User: The target is L-seryl-tRNA(Sec) kinase isoform 2 from Neopterygii, and the binder is a nanobody.

Target sequence: MAAEEAAGVRRAPACLCVLCGLPATGKSTLARAVLCPAAQLGWRAAVVPYDELIPGQAFQTRAAEDGTRLQAMQTEWKLHRQAVLQGIDLFLKTPDVSAEQRSSCQIDGAAWERCIHLLLQQPGASDPSPSDRAPLVFLLDDNFYYPSMRYEVYQLARKYSLGFCQVYLHCDLESCISRNQSRPEPVPTEVIQEMVKRLEPPDPQRNSWEAQSISLNTADGSSKCDIQRVTELISSALRNPLSPVEDNTEQKVCQPPPLTPKSVSIRF

Starting nanobody: QVQLQESGGGLVQAGGSLRLSCAASGSISNLNFITWYRQAPGKQREWVATMYGSGGKFYASSVEGRFTLSRDNAKNTVYLQMNSLKPEDTAVYYCNLLRNLAFYWGQGTQVTVSS

Here is the predicted structure of the unmutated complex.
């Protein structure tokens, strides 16, 4: 009975793909460029734009401009990032959208509905079928500087047996600063320089849970080859979903290093 | 197990109206995400409209202003009111529900608009 019902209704594969990198490395541009190829592969893909979902996008810019206030604003920013993951968590359960909306008061509800609308607008590549398993792909568009930030996404992916992968976008500092100054709302140069000091890129050698990671140099923008590398990474993650694992690995990864602030601590 | 049933299709002359229904059964007490798609013979399936639990409604540009979503939560039913129908609207219309990463489809209901 239970085995037959499980075999008759199967969950679609899904993947959480983390984008990591400094401001102005082209994360949002790459994420959007992946959407058309994703649709051609029969995926339902959406960009989860943290800067649109977290109220007061200038809040992040102001915090980065004033180092003496960074810690208080980083605590509030952490709560908003957790609210984005709670929104994804509730979507994956889907038992009560009204509860999701109440809990998402910490994120922009209109932006959230727009994100989900784009996901559901895509019919997948398969013919209509009771067993439609067109994959779902979430491209998480934020900076994700620290392993702890990426680990939160990894834990969510584990909870639901999803694929997990990461794309690290980098370019030389001069290119980042130059590209940033051409943006409609540039981040102050001093903020970018401070972020370089704090960035801890994905490191599969130190963190086995980061094994599904690639690095892209985006100094000259993202190429067709880069987009293909991302879709191949996501395909691999979809084929290799995480499994819920008891606490042994989590004990070692979840223990944050002791913080000895020299000027500003941004560890949560 | 969720079952979806479309109804309300039929033959209508251009300029006419039909109301499609998508009724959910089984253990679903609330409709979270109901999406209408349509497929004309020999063409790819296309998105028509989506109803969200928040009350948000989104429409394809080809139907906006002519089609209207509504729902009856007590009956677990979403409606697609189709006005000012054109021959180009001729298709099999399917409703779809996403729940727990599983996609559920109805059997479809035929809409035929004669000129």
């Amino acid at each position: 009975m239970a085995a037959e019902e499980a075999a008759g209704v199967r969950r679609a594969p899904a993947c959480l793909c983390v984008l990591c990198g400094l401001p102005a490395t082209g994360k949002s541009t790459l994420a959007r460029a992946v959407l058309c190829p994703a649709a051609q592969l029969g995926w339902r893909a959406a960009v989860v734009p943290y800067d649109e979902l977290i109220p007061g996008q200038a809040f992040q810019t102001r915090a980065a401009e004033d180092g003496t206030r960074l810690q208080a604003m980083q605590t509030e920013w952490k709560l908003h990032r957790q609210a984005v993951l709670q929104g994804i968590d509730l979507f994956l359960k889907t038992p009560d959208v009204s509860a999701e909306q109440r809990s998402s008061c910490q994120i922009d509800g209109a932006a959230w509905e727009r994100c989900i609308h784009l996901l559901l607008q895509q019919p997948g590549a398969s013919d209509p079928s009771p067993s439609d398993r067109a994959p779902l792909v979430f491209l998480l568009d934020d900076n994700f500087y620290y392993p702890s930030m990426r680990y939160e996404v990894y834990q969510l992916a584990r909870k639901y047996s999803l694929g997990f992968c990461q794309v690290y976008l980098h370019c030389d500092l001069e290119s980042c600063i130059s590209r940033n100054q051409s943006r409609p709302e540039p981040v102050p140069t001093e903020v970018i320089q401070e972020m370089v000091k704090r960035l801890e890129p994905p490191d599969p050698q130190r963190n086995s849970w980061e094994a599904q990671s690639i690095s892209l140099n985006t100094a000259d923008g993202s190429s067709k080859c880069d987009i293909q590398r991302v879709t191949e990474l996501i395909s691999s993650a979809l084929r290799n979903p995480l499994s819920p694992v008891e606490d042994n690995t989590e004990q070692k990864v979840c223990q944050p290093p002791p913080l000895t602030p020299k000027s500003v601590s941004i560890r949560f | 197990q969720v079952q979806l049933q479309e109804s309300g299709g039929g033959l209508v002359q251009a300029g006419g109206s039909l109301r499609l229904s998508c009724a959910a059964s089984g253990s679903i007490s609330n409709l979270n995400f109901i999406t209408w798609y349509r497929q004309a013979p020999g063409k790819q399936r296309e998105w028509v409209a989506t109803m969200y639990g928040s009350g948000g409604k989104f429409y394809a540009s080809s139907v906006e202003g002519r089609f209207t979503l509504s729902r009856d939560n007590a009956k677990n039913t979403v409606y697609l009111q189709m006005n000012s129908l054109k021959p180009e609207d001729t298709a099999v219309y399917y409703c779809n529900l996403l729940r727990n990463l599983a996609f559920y489809w109805g059997q479809g209901t035929q809409v035929t608009v004669s000129s």

Where do they meet?

Model: The site spans the target helix carrying Glu113, His117 and Leu120, a hydrophobic patch around Phe91 and Leu136, and neighboring loops. All structures and binding effects here are computed, with no experimental measurement behind them. Numbering runs sequentially along each chain, without an antibody scheme. Each mutant is compared with the template, the best design so far.

User: What does F33Y in CDR1 do?

Model: This mutant is predicted to bind more tightly and becomes the template. Phe33 lies against target Phe91, Ile116 and Leu120; tyrosine keeps the latter two and trades Phe91 for Pro95. The ring preserves the hydrophobic contact, while its hydroxyl may suit the patch's more polar edge.

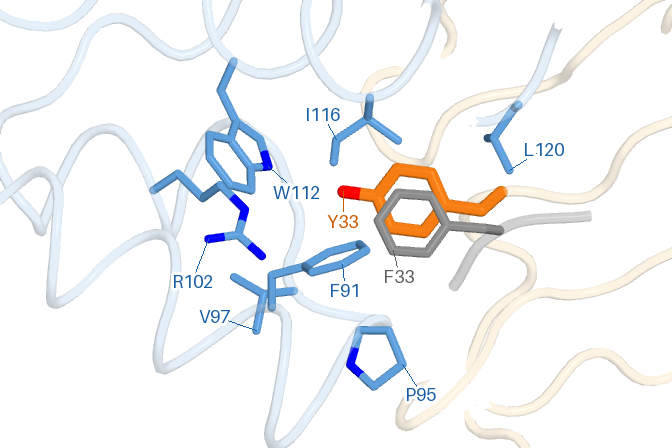
F33Y, with the old side chain gray, the new one orange, and target residues including Phe91, Pro95, Ile116 and Leu120 blue. Only one of the repeated predictions is pictured each time, with dashes for its possible hydrogen bonds; the text goes by what most predictions agree on, which may be fewer bonds.

User: And Y33V?

Model: The calculation strongly disfavors it, and no reliable pose emerges. Valine is probably too short to bridge target Pro95, Ile116 and Leu120 as tyrosine does. Tyr33 stays.

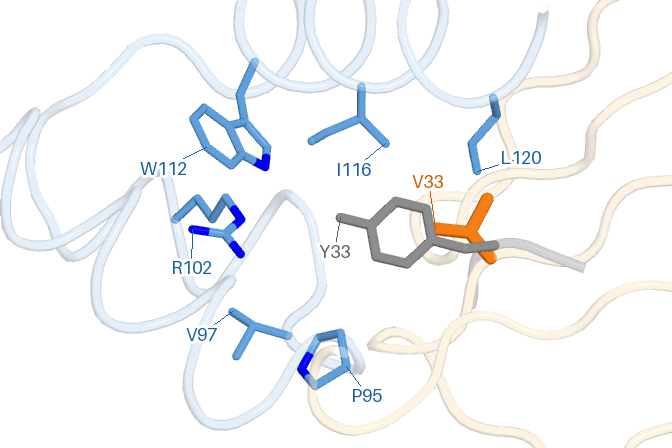
Y33V overlaid on the template's pose, with target Pro95, Ile116 and Leu120.

User: What about N100G in CDR3?

Model: Predicted binding is essentially unchanged, so the template stands. Asn100 only grazes target Arg11, Leu92, Lys93 and Pro95, and glycine just brushes Phe91. The side chain seems to contribute little.

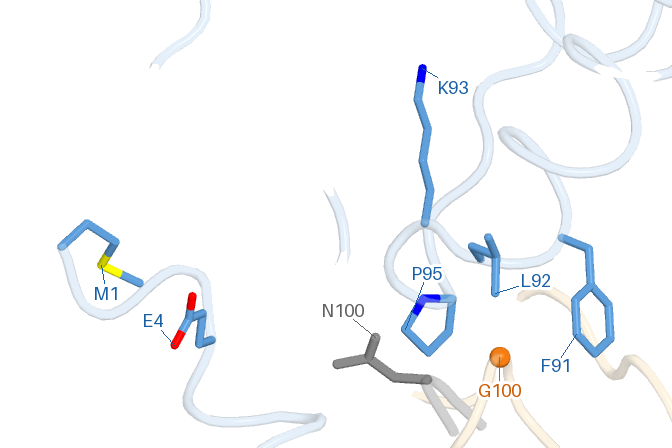
N100G beside target Phe91, Leu92, Lys93 and Pro95.

User: How does L101V, next door, fare?

Model: It is predicted to bind far more weakly and is dropped. Valine keeps leucine's backbone hydrogen bond with target Ala12 and its contacts with Arg11 and Leu136, but loses Leu92. Leucine's extra reach into this hydrophobic patch appears important.

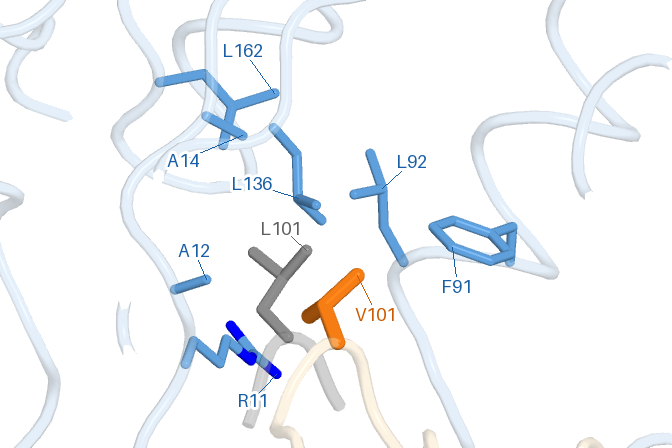
L101V among target Arg11, Ala12, Leu92 and Leu136.

User: What happens with S54D in CDR2?

Model: This change is predicted to destabilize the complex greatly, so serine stays. Ser54 hydrogen-bonds to target Glu113, whereas the mutant cannot be placed with confidence. Aspartate likely brings a repelling negative charge up to that glutamate.

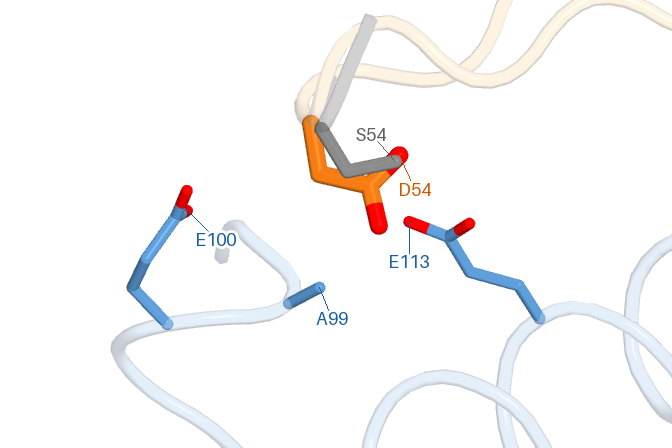
S54D overlaid on the template's pose, with target Ala99, Glu100 and Glu113.

User: Suppose Y52R in CDR2 comes with N100H and F103Y in CDR3?

Model: The combination is strongly disfavored by the calculation and is discarded. In the template, Tyr52 rests on target Glu113, Ile116 and His117, hydrogen-bonding to the histidine, while Phe103 meets target Arg44, Asp132 and Leu136. Asn100 hardly engages. Losing the ring at 52 could be costly, but the mutant has no dependable pose, and no single change can be blamed.

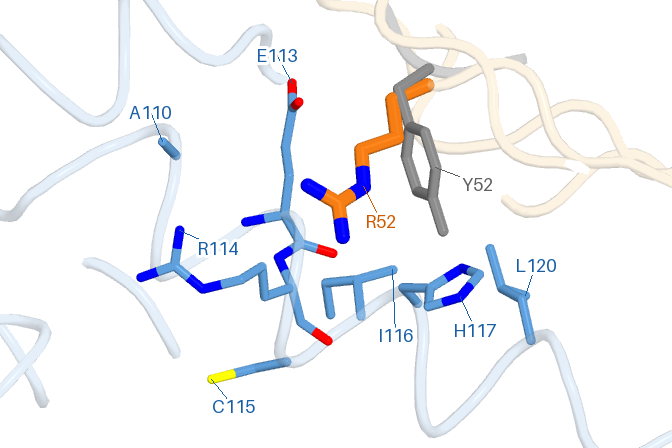
Y52R overlaid on the template's pose, with target Glu113, Ile116 and His117.

User: And F58L in CDR2, with N100F and F103M?

Model: This mutant is predicted to bind much more weakly, leaving the template in place. It removes the ring that meets target His117 and the one beside target Arg44, Asp132 and Leu136, while adding bulk at binder position 100. Any of these might hurt; the modelled arrangement is too uncertain to show new contacts.

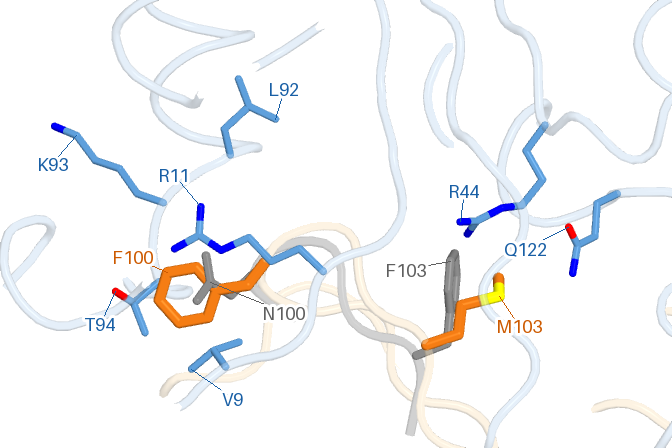
N100F and F103M with target Arg11, Arg44, Leu92 and Lys93.

User: What does Y52F do alone?

Model: It is predicted to stabilize the complex, and it joins Tyr33 in the template. The ring still lies on target Glu113, Ile116 and His117, although the hydrogen bonds to His117 disappear. Elsewhere, binder Asn100 gains a backbone hydrogen bond with target Leu92, and binder Leu101 loses contact with target Leu136. Burying a hydroxyl means stripping away water, and those bonds to His117 may not repay the cost.

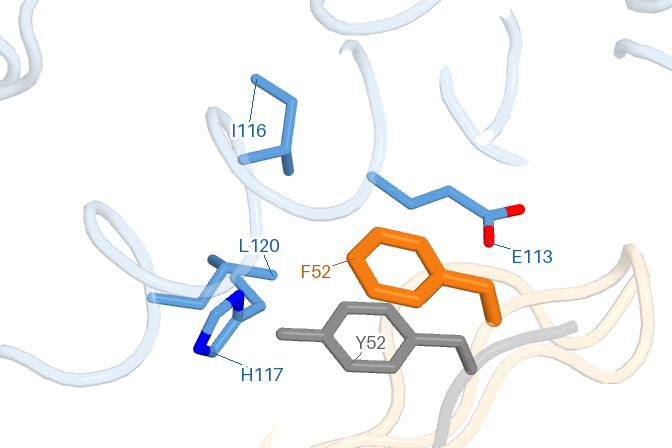
Y52F against target Glu113, Ile116, His117 and Leu120.

User: How about F52L and F58K, plus R99Q in CDR3?

Model: The calculation disfavors this set, so none is kept. Leu52 retains target Glu113 and His117 but loses Ile116. Lys58 touches only target His117, where Phe58 also reaches Glu113 and Arg114. Gln99 settles against target Thr94, which arginine merely skims, and binder Asn100 shifts its backbone bond from target Leu92 to Thr94. Reduced aromatic coverage of the helix is a plausible cause, though the changes are not separated.

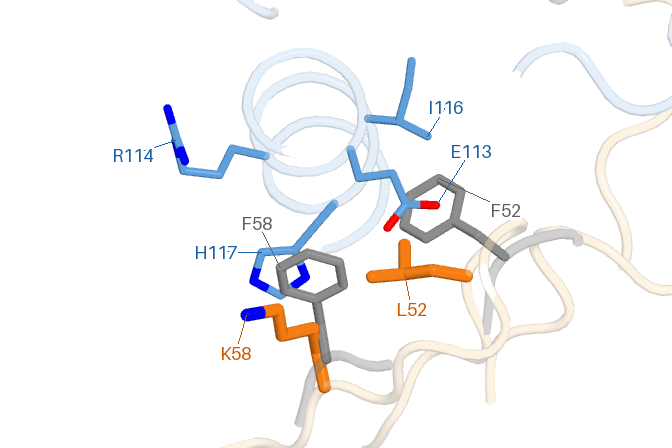
F52L and F58K with target Glu113, Arg114, Ile116 and His117.

User: What of L31G, F52Y and A102V, one in each CDR?

Model: Together they are predicted to destabilize the complex, and the template holds. Leu31 has no lasting contact, and Gly31 only grazes target Val97. Val102 presses on target Val9 and Arg11, which alanine brushes, but Tyr52 keeps just Glu113 on the target helix. Binder Asn100 also loses its bond with target Leu92, amid other gains and losses. The result fits the earlier preference for Phe52 without isolating it.

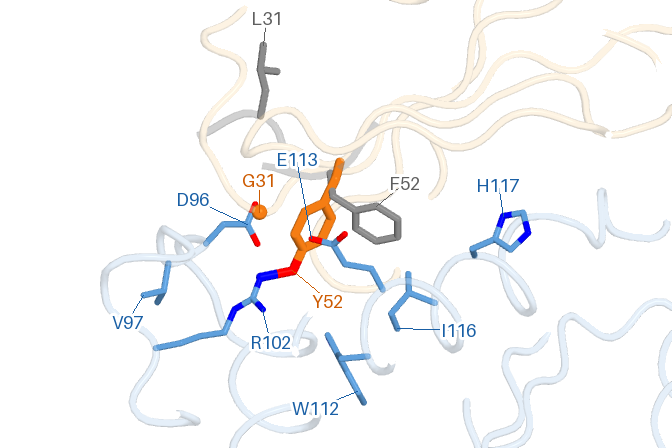
F52Y and L31G with target Val97, Glu113, Ile116 and His117.

User: What about G56S in CDR2, with R99Q and N100G?

Model: This mutant is favored by the calculation, and all three changes enter the template. Ser56 hydrogen-bonds to target Glu113, which glycine scarcely reaches. Gln99 stays peripheral, like arginine, and Gly100 gives up the backbone bond with target Leu92. In CDR1, Ser29 and Asn30 gain hydrogen bonds to the backbone of target Asp96, and Ser29 also meets target Pro95. The added hydroxyl and a resettling of the loops may both help, but no change earns the credit alone.

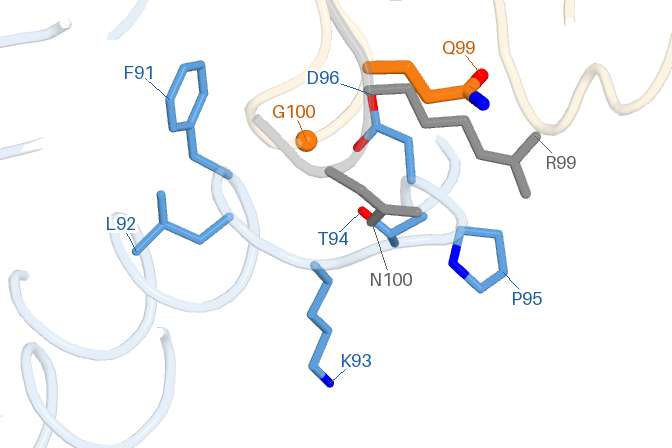
N100G and R99Q beside the target stretch from Phe91 to Asp96.

User: And Q99N?

Model: The calculation is about neutral, so Gln99 remains. The shorter amide rests on target Asp96, which glutamine only skims. Binder Asn30 gains a hydrogen bond to that aspartate, while binder Ser29 and Asn32 lose contacts with the same loop. These shifts may cancel.

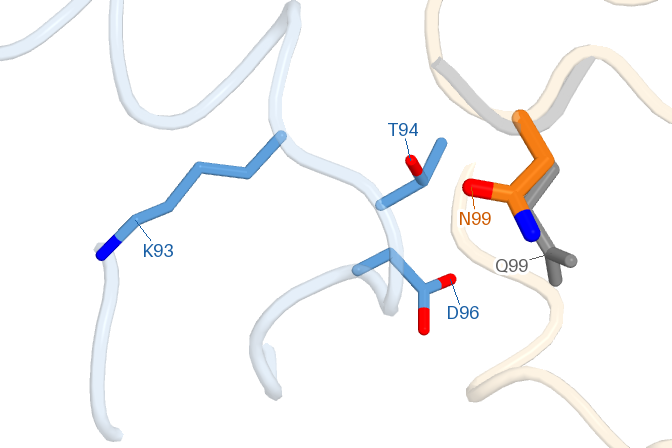
Q99N near target Lys93, Thr94 and Asp96.

User: What does N32P do in CDR1?

Model: The mutant is predicted to bind more weakly and is set aside. Asn32 hydrogen-bonds to target Asp96 and the backbone of Val97, while proline makes no persistent contact. Binder Ser29 and Asn30 also lose their bonds to the Asp96 backbone. Proline cannot donate a hydrogen bond, and its rigidity may reshape the loop.

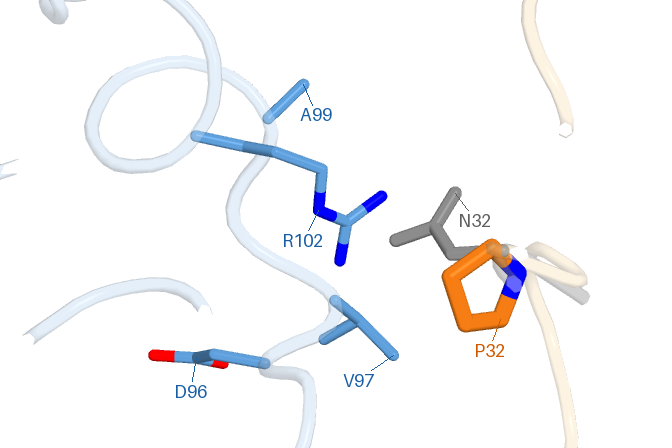
N32P with target Asp96, Val97, Ala99 and Arg102.

User: How does N30S compare?

Model: It is predicted to bind about as tightly, and the template keeps Asn30. Asparagine bonds to the backbone of target Asp96 and Val97 and touches Ser98. Serine bonds to the Asp96 side chain instead, while binder Asn32 loses its bond to Val97. Either small polar residue seems acceptable.

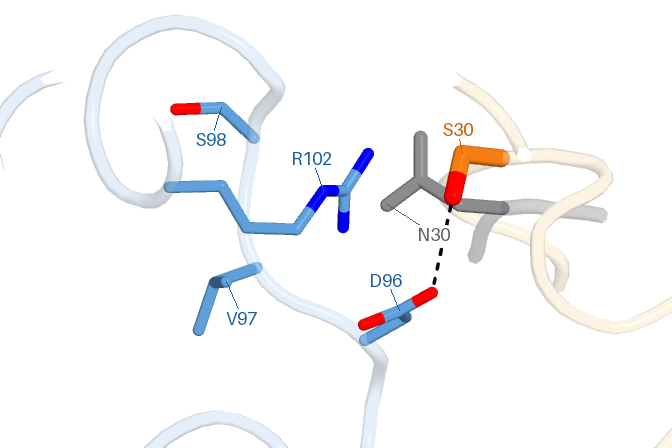
N30S beside target Asp96, Val97 and Ser98.

User: Which design is best overall?

Model: The one carrying F33Y, Y52F, G56S, R99Q and N100G. It is predicted to bind far more tightly than the starting nanobody, with a confidently modelled interface.

Final sequence: QVQLQESGGGLVQAGGSLRLSCAASGSISNLNYITWYRQAPGKQREWVATMFGSGSKFYASSVEGRFTLSRDNAKNTVYLQMNSLKPEDTAVYYCNLLQGLAFYWGQGTQVTVSS

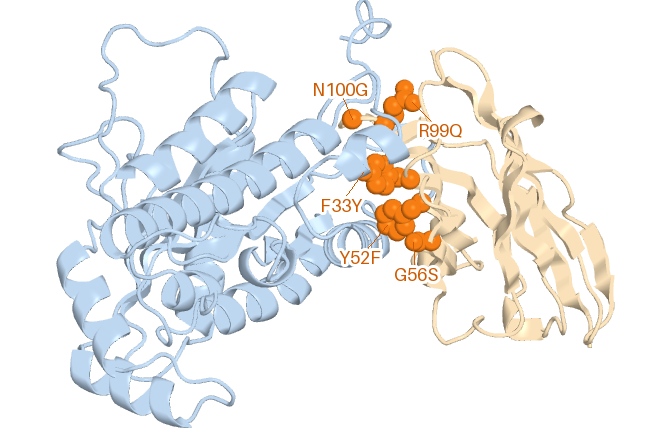
The final complex, with the target pale blue, the binder pale orange, and side chains that differ from the start as orange spheres.

User: So what does this target want from a binder?

Model: The predictions favor aromatic rings against the target helix around Ile116 and His117: tyrosine at binder position 33, phenylalanine at 52, and possibly Phe58. In CDR3 they favor Leu101, long enough to reach target Leu92. Binder Phe103 covers target Arg44 and Leu136, though it, like Phe58, is changed only in combinations. Framework Tyr37, Arg45, Trp47 and Trp105 add modelled contacts but are untested.

Around this core, the favored design offers small, neutral hydrogen-bonding groups: Ser54 and Ser56 toward target Glu113, and Ser29, Asn30 and Asn32 toward the target's Asp96 loop. Binder positions 30, 99 and 100 tolerate some variation. The predictions argue against shrinking 33 or 101 to valine, placing a negative charge at 54, or putting proline at 32.